Substitutions in a minibinder against TusC

Target, the sulfurtransferase complex subunit TusC from Alteromonadaceae: MATLLIRQTHSPYDSSDASEGLDFALGATNFGHNVIVLFSGRGVLQLLNNQAPPAGTKNHAKRLNLLPLYDIEKCYVCSRSLTDFFPAALSDPTLLMNVVKPIETKEIASLLSQVDHVVTF

Starting binder, 79 residues: NKDFERVKPIPKKPRFKFSAELLNPDGSAKATFSLRVSGGKLKITAKQVEKLNSKDEEEAEEFAEILEDIVEDMIERLQ

In silico complex, binder last:
């Protein structure tokens, strides 16, 4: 058993990275690992509540609701990345999915000292 | 220096890649991992950021096995 930080750094529809990172996070819990998820950079765009995905694509935001069902309770979003890439969520918190909690840079540093591994998508 | 590479054949041919890190207690990386799935193979390359002791080398090997197990499970679940 290890504690893994899964870093989500890509938007949900530009590539398969976001889907792969979610699949990896869920898969890691099935192997008995502790999983923490951090959305940063363009990855914060995965967190748009009530997305209307492009025709013929899965609703990635709805799949993120699987995280608490897999006992992944520590899901974070970098506050600096929200400012840089998703500033609308700062003005209207209802745009941000409620599965995540914003954290600051120093809290991220503390988080890194508490995990065994980082896996970045 | 204890850099290593692991290569395993896989039954399906998806294509994806990601990176990973083995951390020191202060949160800095002591080894980095590049994982690639392509060409019918799963390949992990591990490189030391700093010289690893024997316990850290064992931890790096264990982490490579964790990555393989999770990725192989992901591949088995593909449609």
């Amino acid at each position: 058993m290890a504690t893994l930080l899964i870093r989500q750094t890509h938007s949900p529809y530009d590539s398969s990275d976001a889907s792969e990172g979610l699949d990896f996070a869920l898969g890691a819990t099935n192997f008995g690992h502790n999983v923490i998820v951090l959305f940063s950079g363009r990855g914060v765009l995965q967190l748009l509540n009530n997305q209307a995905p492009p025709a013929g694509t899965k609703n990635h935001a709805k799949r993120l609701n699987l995280l608490p069902l897999y006992d992944i309770e520590k899901c974070y979003v970098c506050s600096r990345s929200l400012t840089d890439f998703f500033p609308a969520a700062l003005s209207d918190p209802t745009l941000l999915m409620n599965v995540v909690k914003p954290i600051e840079t120093k809290e991220i540093a503390s988080l890194l000292s508490q995990v065994d591994h980082v896996v970045t998508f | 220096n204890k850099d290593f590479e692991r290569v395993k054949p896989i039954p399906k041919k998806p294509r994806f890649k990601f990176s990973a890190e083995l951390l020191n207690p202060d949160g800095s990386a002591k080894a980095t991992f590049s994982l690639r799935v392509s060409g019918g193979k799963l390949k992990i390359t591990a490189k030391q950021v700093e010289k690893l002791n024997s316990k850290d080398e064992e931890e790096a090997e264990e982490f490579a096995e964790i990555l393989e197990d999770i990725v192989e499970d992901m591949i088995e679940r593909l449609q």

The site combines a strand edge with a helical face. The binder's second strand forms backbone hydrogen bonds with target Asp116, Val118 and Thr120, while its side chains meet target Val119, Phe121 and their neighbours. The binder's helix lies across target Phe24, Ala28 and Phe31 and also reaches target His117. All structures here are computed, and the changes in binding are estimates that no experiment has checked. Each variant is built on and compared with the current lead, initially the starting binder.

What happens when binder phenylalanine 16 changes to tyrosine and valine 71 to phenylalanine?

Prediction: The variant ranks far worse. Tyr16 still lies against target Glu20, and Phe71 reaches from the helix to target Phe121 as well as Phe24. However, binder Phe18 loses target Phe24, and binder Leu23 loses target Asp116. The added ring may crowd the interface, though neither substitution is tested alone.

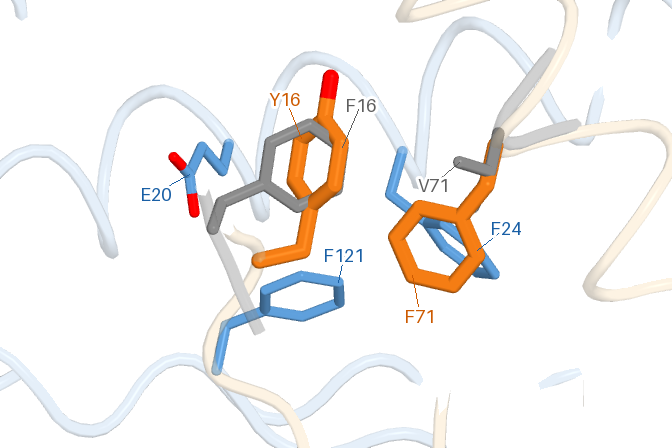
Phenylalanine 16 to tyrosine and valine 71 to phenylalanine, with old side chains gray, new ones orange, and target Glu20, Phe24 and Phe121 blue. Each close-up shows one of several predicted models, with close polar atoms joined by dashes; the discussion ignores those that don't recur across predictions.

How does changing binder valine 71 to threonine affect the design?

Prediction: The modelled interface improves, and this variant becomes the current lead. Valine packs against target Phe24, whereas threonine, similar in shape but more polar, only grazes it. That lighter contact does not explain the gain.

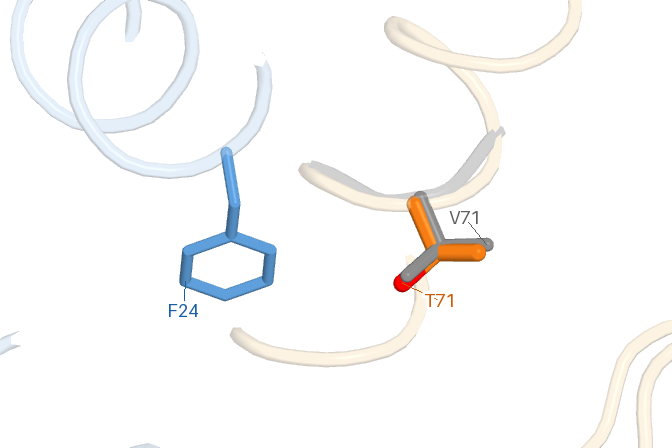
Valine 71 to threonine, beside target Phe24.

What follows from changing binder threonine 71 to proline?

Prediction: Predicted binding is greatly reduced, so Thr71 stays. Threonine only brushes target Phe24, yet with proline the binder cannot be placed reliably. Proline lacks the backbone amide hydrogen that a helix uses, so it probably distorts this part of the binding surface.

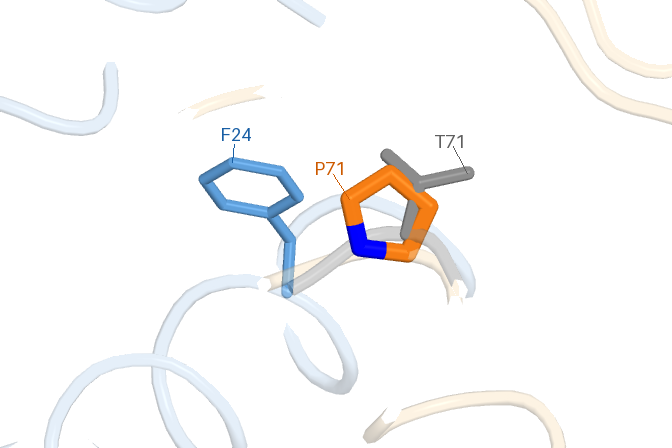
Threonine 71 to proline, beside target Phe24.

What is the effect of changing binder alanine 20 to valine?

Prediction: The design ranks far worse. Ala20, on the pairing strand, rests its methyl group against target Val119, and the valine variant has no dependable bound arrangement. There may be too little room here for a larger side chain.

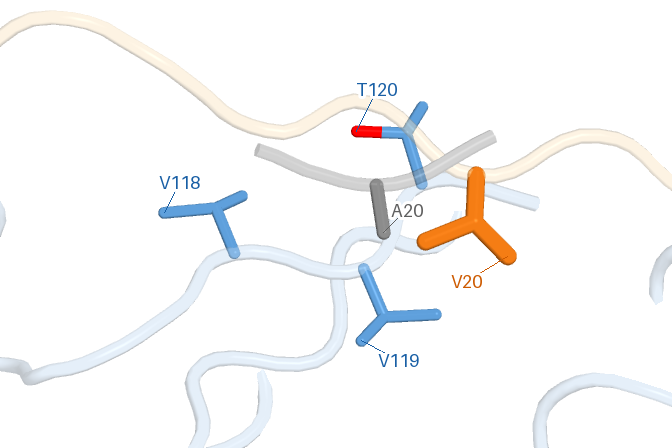
Alanine 20 to valine, with target Val118, Val119 and Thr120.

How does the binder fare with phenylalanine 18 changed to tryptophan?

Prediction: The modelled interface deteriorates sharply. Phe18 projects from the strand among target Phe24, Val119 and Phe121. Tryptophan keeps the aromatic partners but exchanges Val119 for target Glu20, while binder Leu23 loses its packing and backbone hydrogen bond with target Asp116. The bigger ring seems to disturb the pairing farther along the strand.

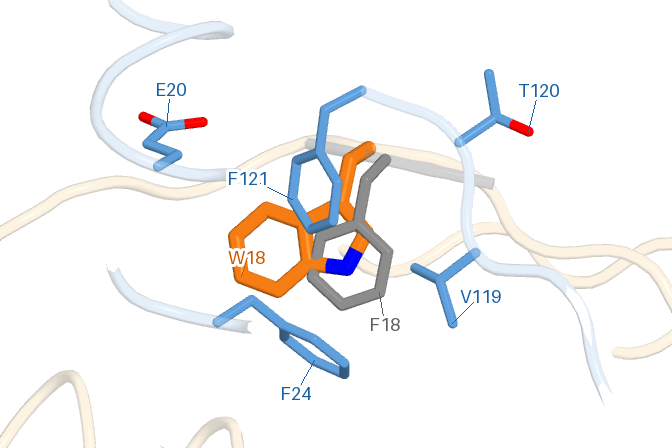
Phenylalanine 18 to tryptophan, among target Glu20, Phe24, Val119 and Phe121.

What if binder serine 19 changes to tyrosine and leucine 23 to arginine?

Prediction: The pair is predicted to diminish binding. Position 19 keeps its backbone hydrogen bond to target Thr120. Leu23 nestles among target Leu112, Val115, Asp116 and Val118, but arginine retains only Val118 and gives up the backbone bond to Asp116. A long, charged side chain plausibly suits this largely nonpolar patch less well, although tyrosine may contribute.

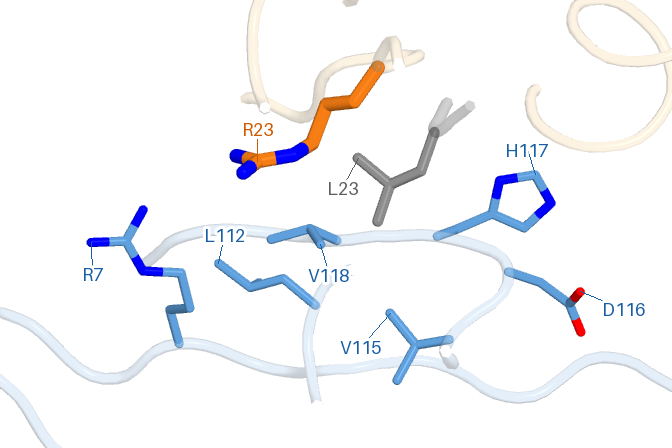
Leucine 23 to arginine, near target Leu112, Val115, Asp116 and Val118.

What comes of changing binder serine 19 to threonine and proline 25 to aspartate?

Prediction: Predicted binding is essentially unchanged, and the current lead is retained. Thr19 makes the same hydrogen bond to target Thr120, which involves only the backbone. In the following loop, position 25 hardly meets target Ser113 as either proline or aspartate.

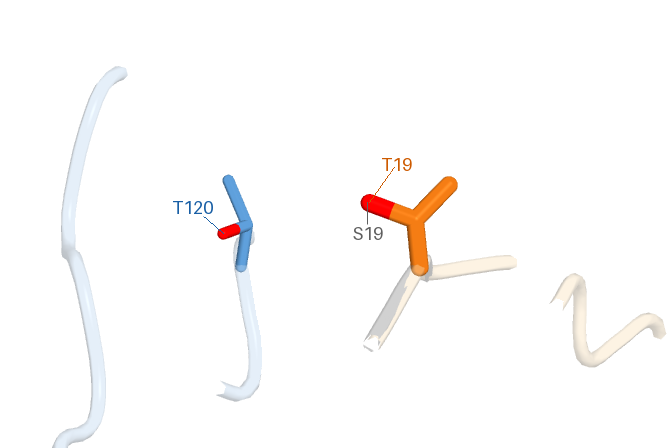
Serine 19 to threonine, beside target Thr120.

How does the design respond to changing binder leucine 22 to phenylalanine and phenylalanine 63 to glutamine?

Prediction: It ranks far worse. On the strand, Phe22 packs against target His117, which leucine only skims. On the helix, Gln63 keeps contact with His117 and adds a hydrogen bond, but lacks phenylalanine's contact with target Val119. Binder Ile70 also gains target His33, and binder Met74 loses target Glu20. Lost nonpolar packing may outweigh the additions, but the substitutions' effects cannot be separated.

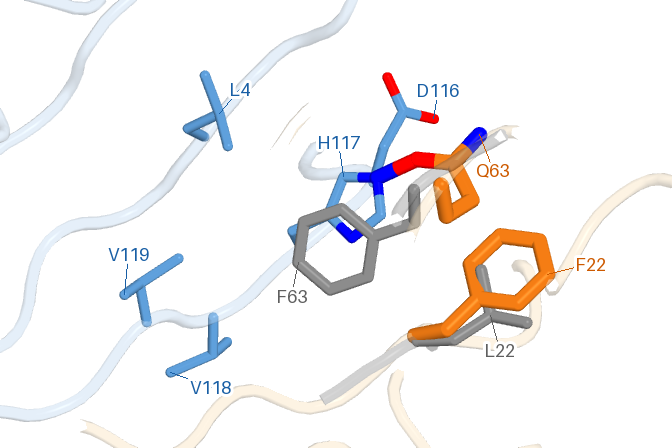
Leucine 22 to phenylalanine and phenylalanine 63 to glutamine, near target His117 and Val119.

What happens when binder aspartate 69 changes to tryptophan and isoleucine 70 to phenylalanine?

Prediction: Predicted binding is severely reduced. In the current lead, these helix residues both touch target Phe31, and Ile70 also meets target Phe24 and Ala28. The variant yields no trustworthy complex, perhaps because the large rings cannot fit between the helices.

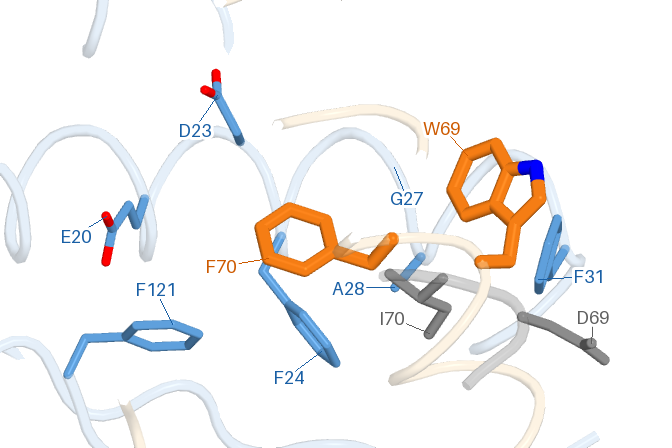
Aspartate 69 to tryptophan and isoleucine 70 to phenylalanine, with target Phe24, Ala28 and Phe31.

What does changing binder phenylalanine 18 to methionine do?

Prediction: This substitution is predicted to diminish binding substantially. Methionine touches the same target residues, Phe24, Val119 and Phe121, so the contacts alone offer no explanation. Together with the tryptophan result, this suggests a pocket that prefers the size and rigid, flat shape of a phenyl ring.

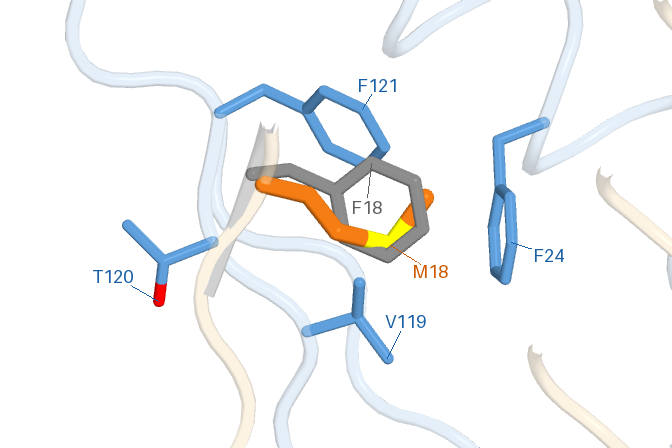
Phenylalanine 18 to methionine, among target Phe24, Val119 and Phe121.

What results from changing binder leucine 23 to asparagine and isoleucine 70 to phenylalanine?

Prediction: The modelled interface deteriorates markedly, and the binder shifts. Asn23 leaves leucine's patch around target Leu112 and hydrogen bonds to target Val118 and Thr120. Phe70 keeps target Phe24 but trades Ala28 and Phe31 for Asp23 and Gly27. Binder Glu21 now pairs with target Thr120, suggesting that the strand has slipped, and binder Phe18 loses target Phe24 and Val119. Either substitution could drive the movement.

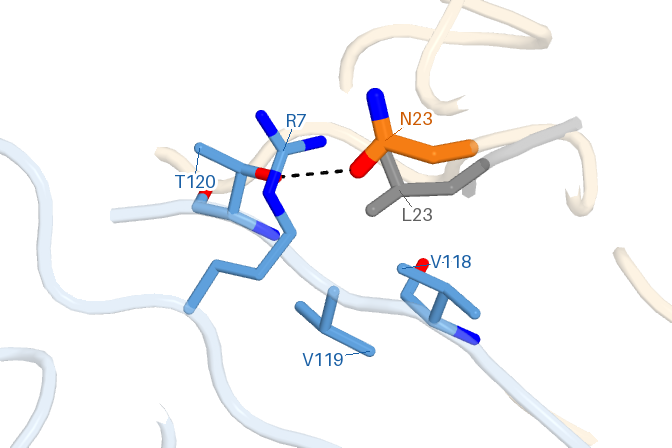
Leucine 23 to asparagine near target Val118 and Thr120, with the old binder overlaid on the new pose.

How does the binder fare with phenylalanine 16 changed to leucine and aspartate 69 to valine?

Prediction: The variant ranks worse. Position 16 still meets target Glu20 and position 69 still meets target Phe31, but neighbouring binder Ile70 loses its contact with Phe31. That loss may matter, though the decline cannot be assigned to either substitution.

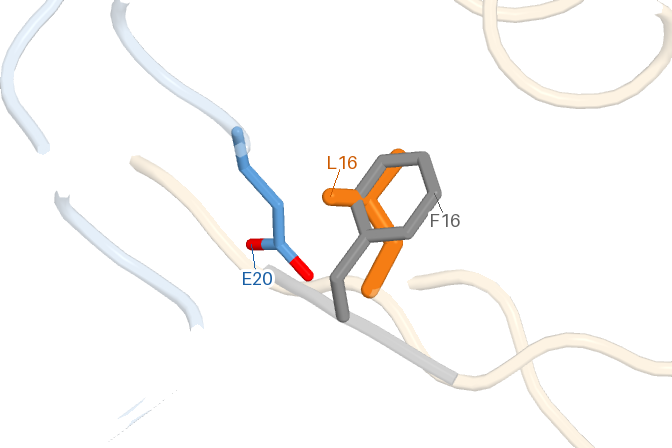
Phenylalanine 16 to leucine, beside target Glu20.

What if binder leucine 22 changes to methionine and proline 25 to aspartate?

Prediction: The pair is predicted to boost binding, and both join Thr71 in the current lead. Where leucine only skims target Asp116 and His117, flexible Met22 settles against His117, and binder Glu59 gains contact with that histidine too. Position 25 remains at the fringe of target Ser113. Methionine seems the likelier contributor, since Asp25 also appears in the earlier neutral pair, but no variant isolates it.

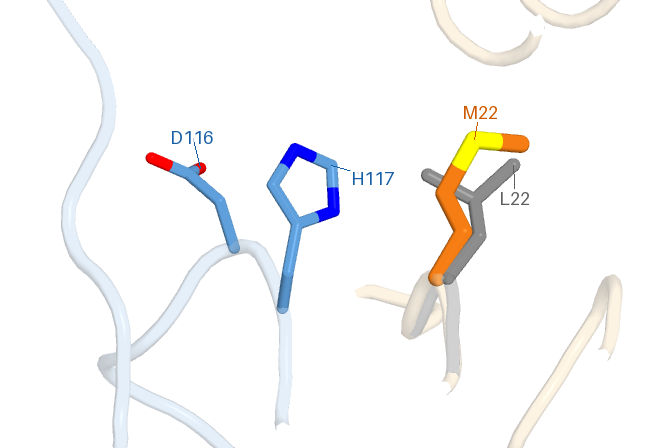
Leucine 22 to methionine, with target Asp116 and His117.

What is the effect of changing binder alanine 20 to methionine?

Prediction: Predicted binding is strongly reduced. Met20 still touches target Val119, but binder Met22 loses target His117 and binder Leu23 loses target Leu112. Binder Glu59 also moves away from the like charge of target Asp116. As with valine, extra bulk at position 20 probably prevents a close fit.

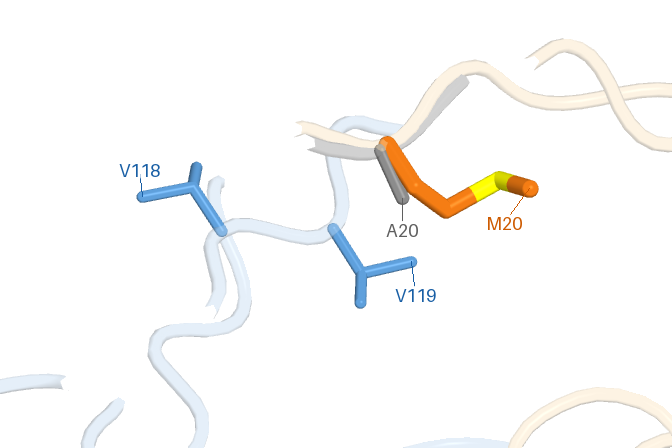
Alanine 20 to methionine, with target Val118 and Val119.

What follows from changing binder phenylalanine 16 to methionine and methionine 22 to asparagine?

Prediction: The design ranks far worse. The original strand residues rest against target Glu20 and His117, respectively, whereas the variant's position on the target is uncertain. Short, polar asparagine may fail to replace methionine's packing, and losing the ring at position 16 may also count.

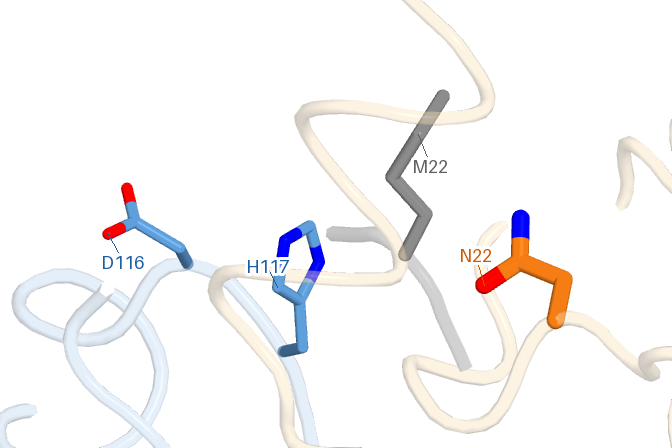
Methionine 22 to asparagine near target Asp116 and His117, with the variant overlaid on the earlier design's pose.

How does changing binder phenylalanine 16 to arginine affect the design?

Prediction: The modelled interface deteriorates. Arginine preserves the packing against target Glu20 and adds a salt bridge to it, but binder Met74 loses contact with that glutamate. An ion pair must compete with water, and this one may not repay the loss of the ring and nearby packing.

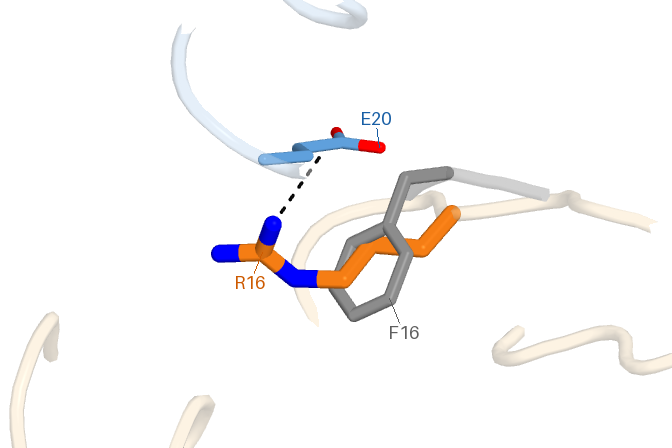
Phenylalanine 16 to arginine, beside target Glu20.

What does changing binder phenylalanine 63 to serine do?

Prediction: It is predicted to diminish binding greatly. Phe63 spans target His117 and Val119, and with serine no convincing placement emerges. A small, polar side chain probably leaves this surface uncovered, consistent with the poor showing of the pair containing Gln63.

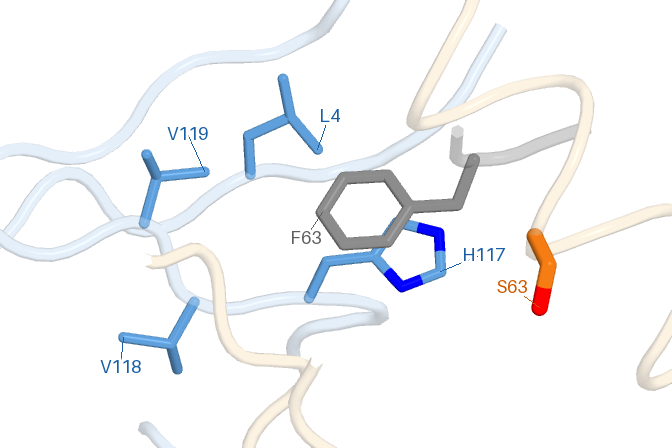
Phenylalanine 63 to serine near target His117 and Val119, with the variant overlaid on the earlier design's pose.

What comes of changing binder glutamine 48 to valine and methionine 74 to phenylalanine?

Prediction: The variant ranks worse. Position 48, on the fourth strand, has no consistent target contact in either form. On the helix, Phe74 keeps target Glu20 and Asp23 but lacks methionine's reach to Phe24. A rigid ring may fit less well here, although Val48 could act indirectly through the fold.

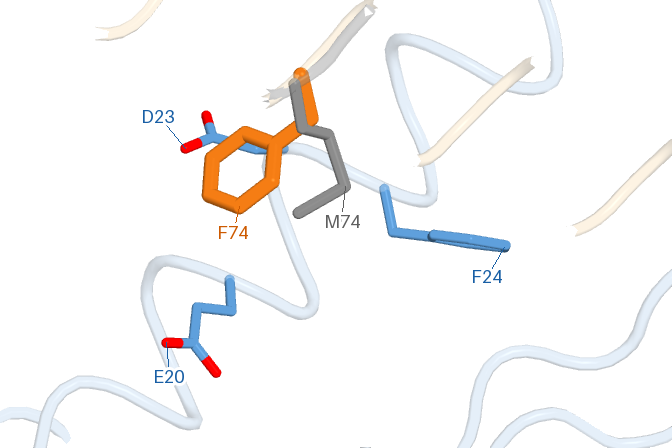
Methionine 74 to phenylalanine, with target Glu20, Asp23 and Phe24.

The best design overall carries valine 71 to threonine, leucine 22 to methionine and proline 25 to aspartate. It ranks better than the starting binder, and its interface is modelled with confidence.

Final binder: NKDFERVKPIPKKPRFKFSAEMLNDDGSAKATFSLRVSGGKLKITAKQVEKLNSKDEEEAEEFAEILEDITEDMIERLQ

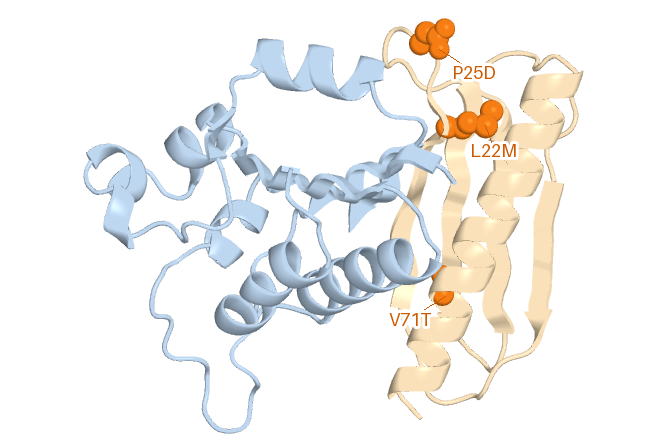
The final complex, with the target pale blue, the binder pale orange, and side chains that differ from the start as orange spheres.

The predictions favor a binder whose strand pairs with the target through the backbones of Ser19, Glu21 and Leu23, supported by closely fitted side chains. On that strand they favor phenylalanine at 18 among target Phe24, Val119 and Phe121, small alanine at 20, and phenylalanine over arginine at 16. Leucine at 23 and methionine at 22 also appear suitable, though that evidence comes from paired substitutions.

On the binder's helix, the predictions favor aromatic Phe63 over target His117 and Val119, and compact threonine at 71. Paired substitutions also support keeping Ile70 and Met74 against target Phe24. The changes to avoid are extra bulk where the chains already fit closely, proline within the helix, and polar replacements that gain a hydrogen bond or salt bridge at the expense of nonpolar packing.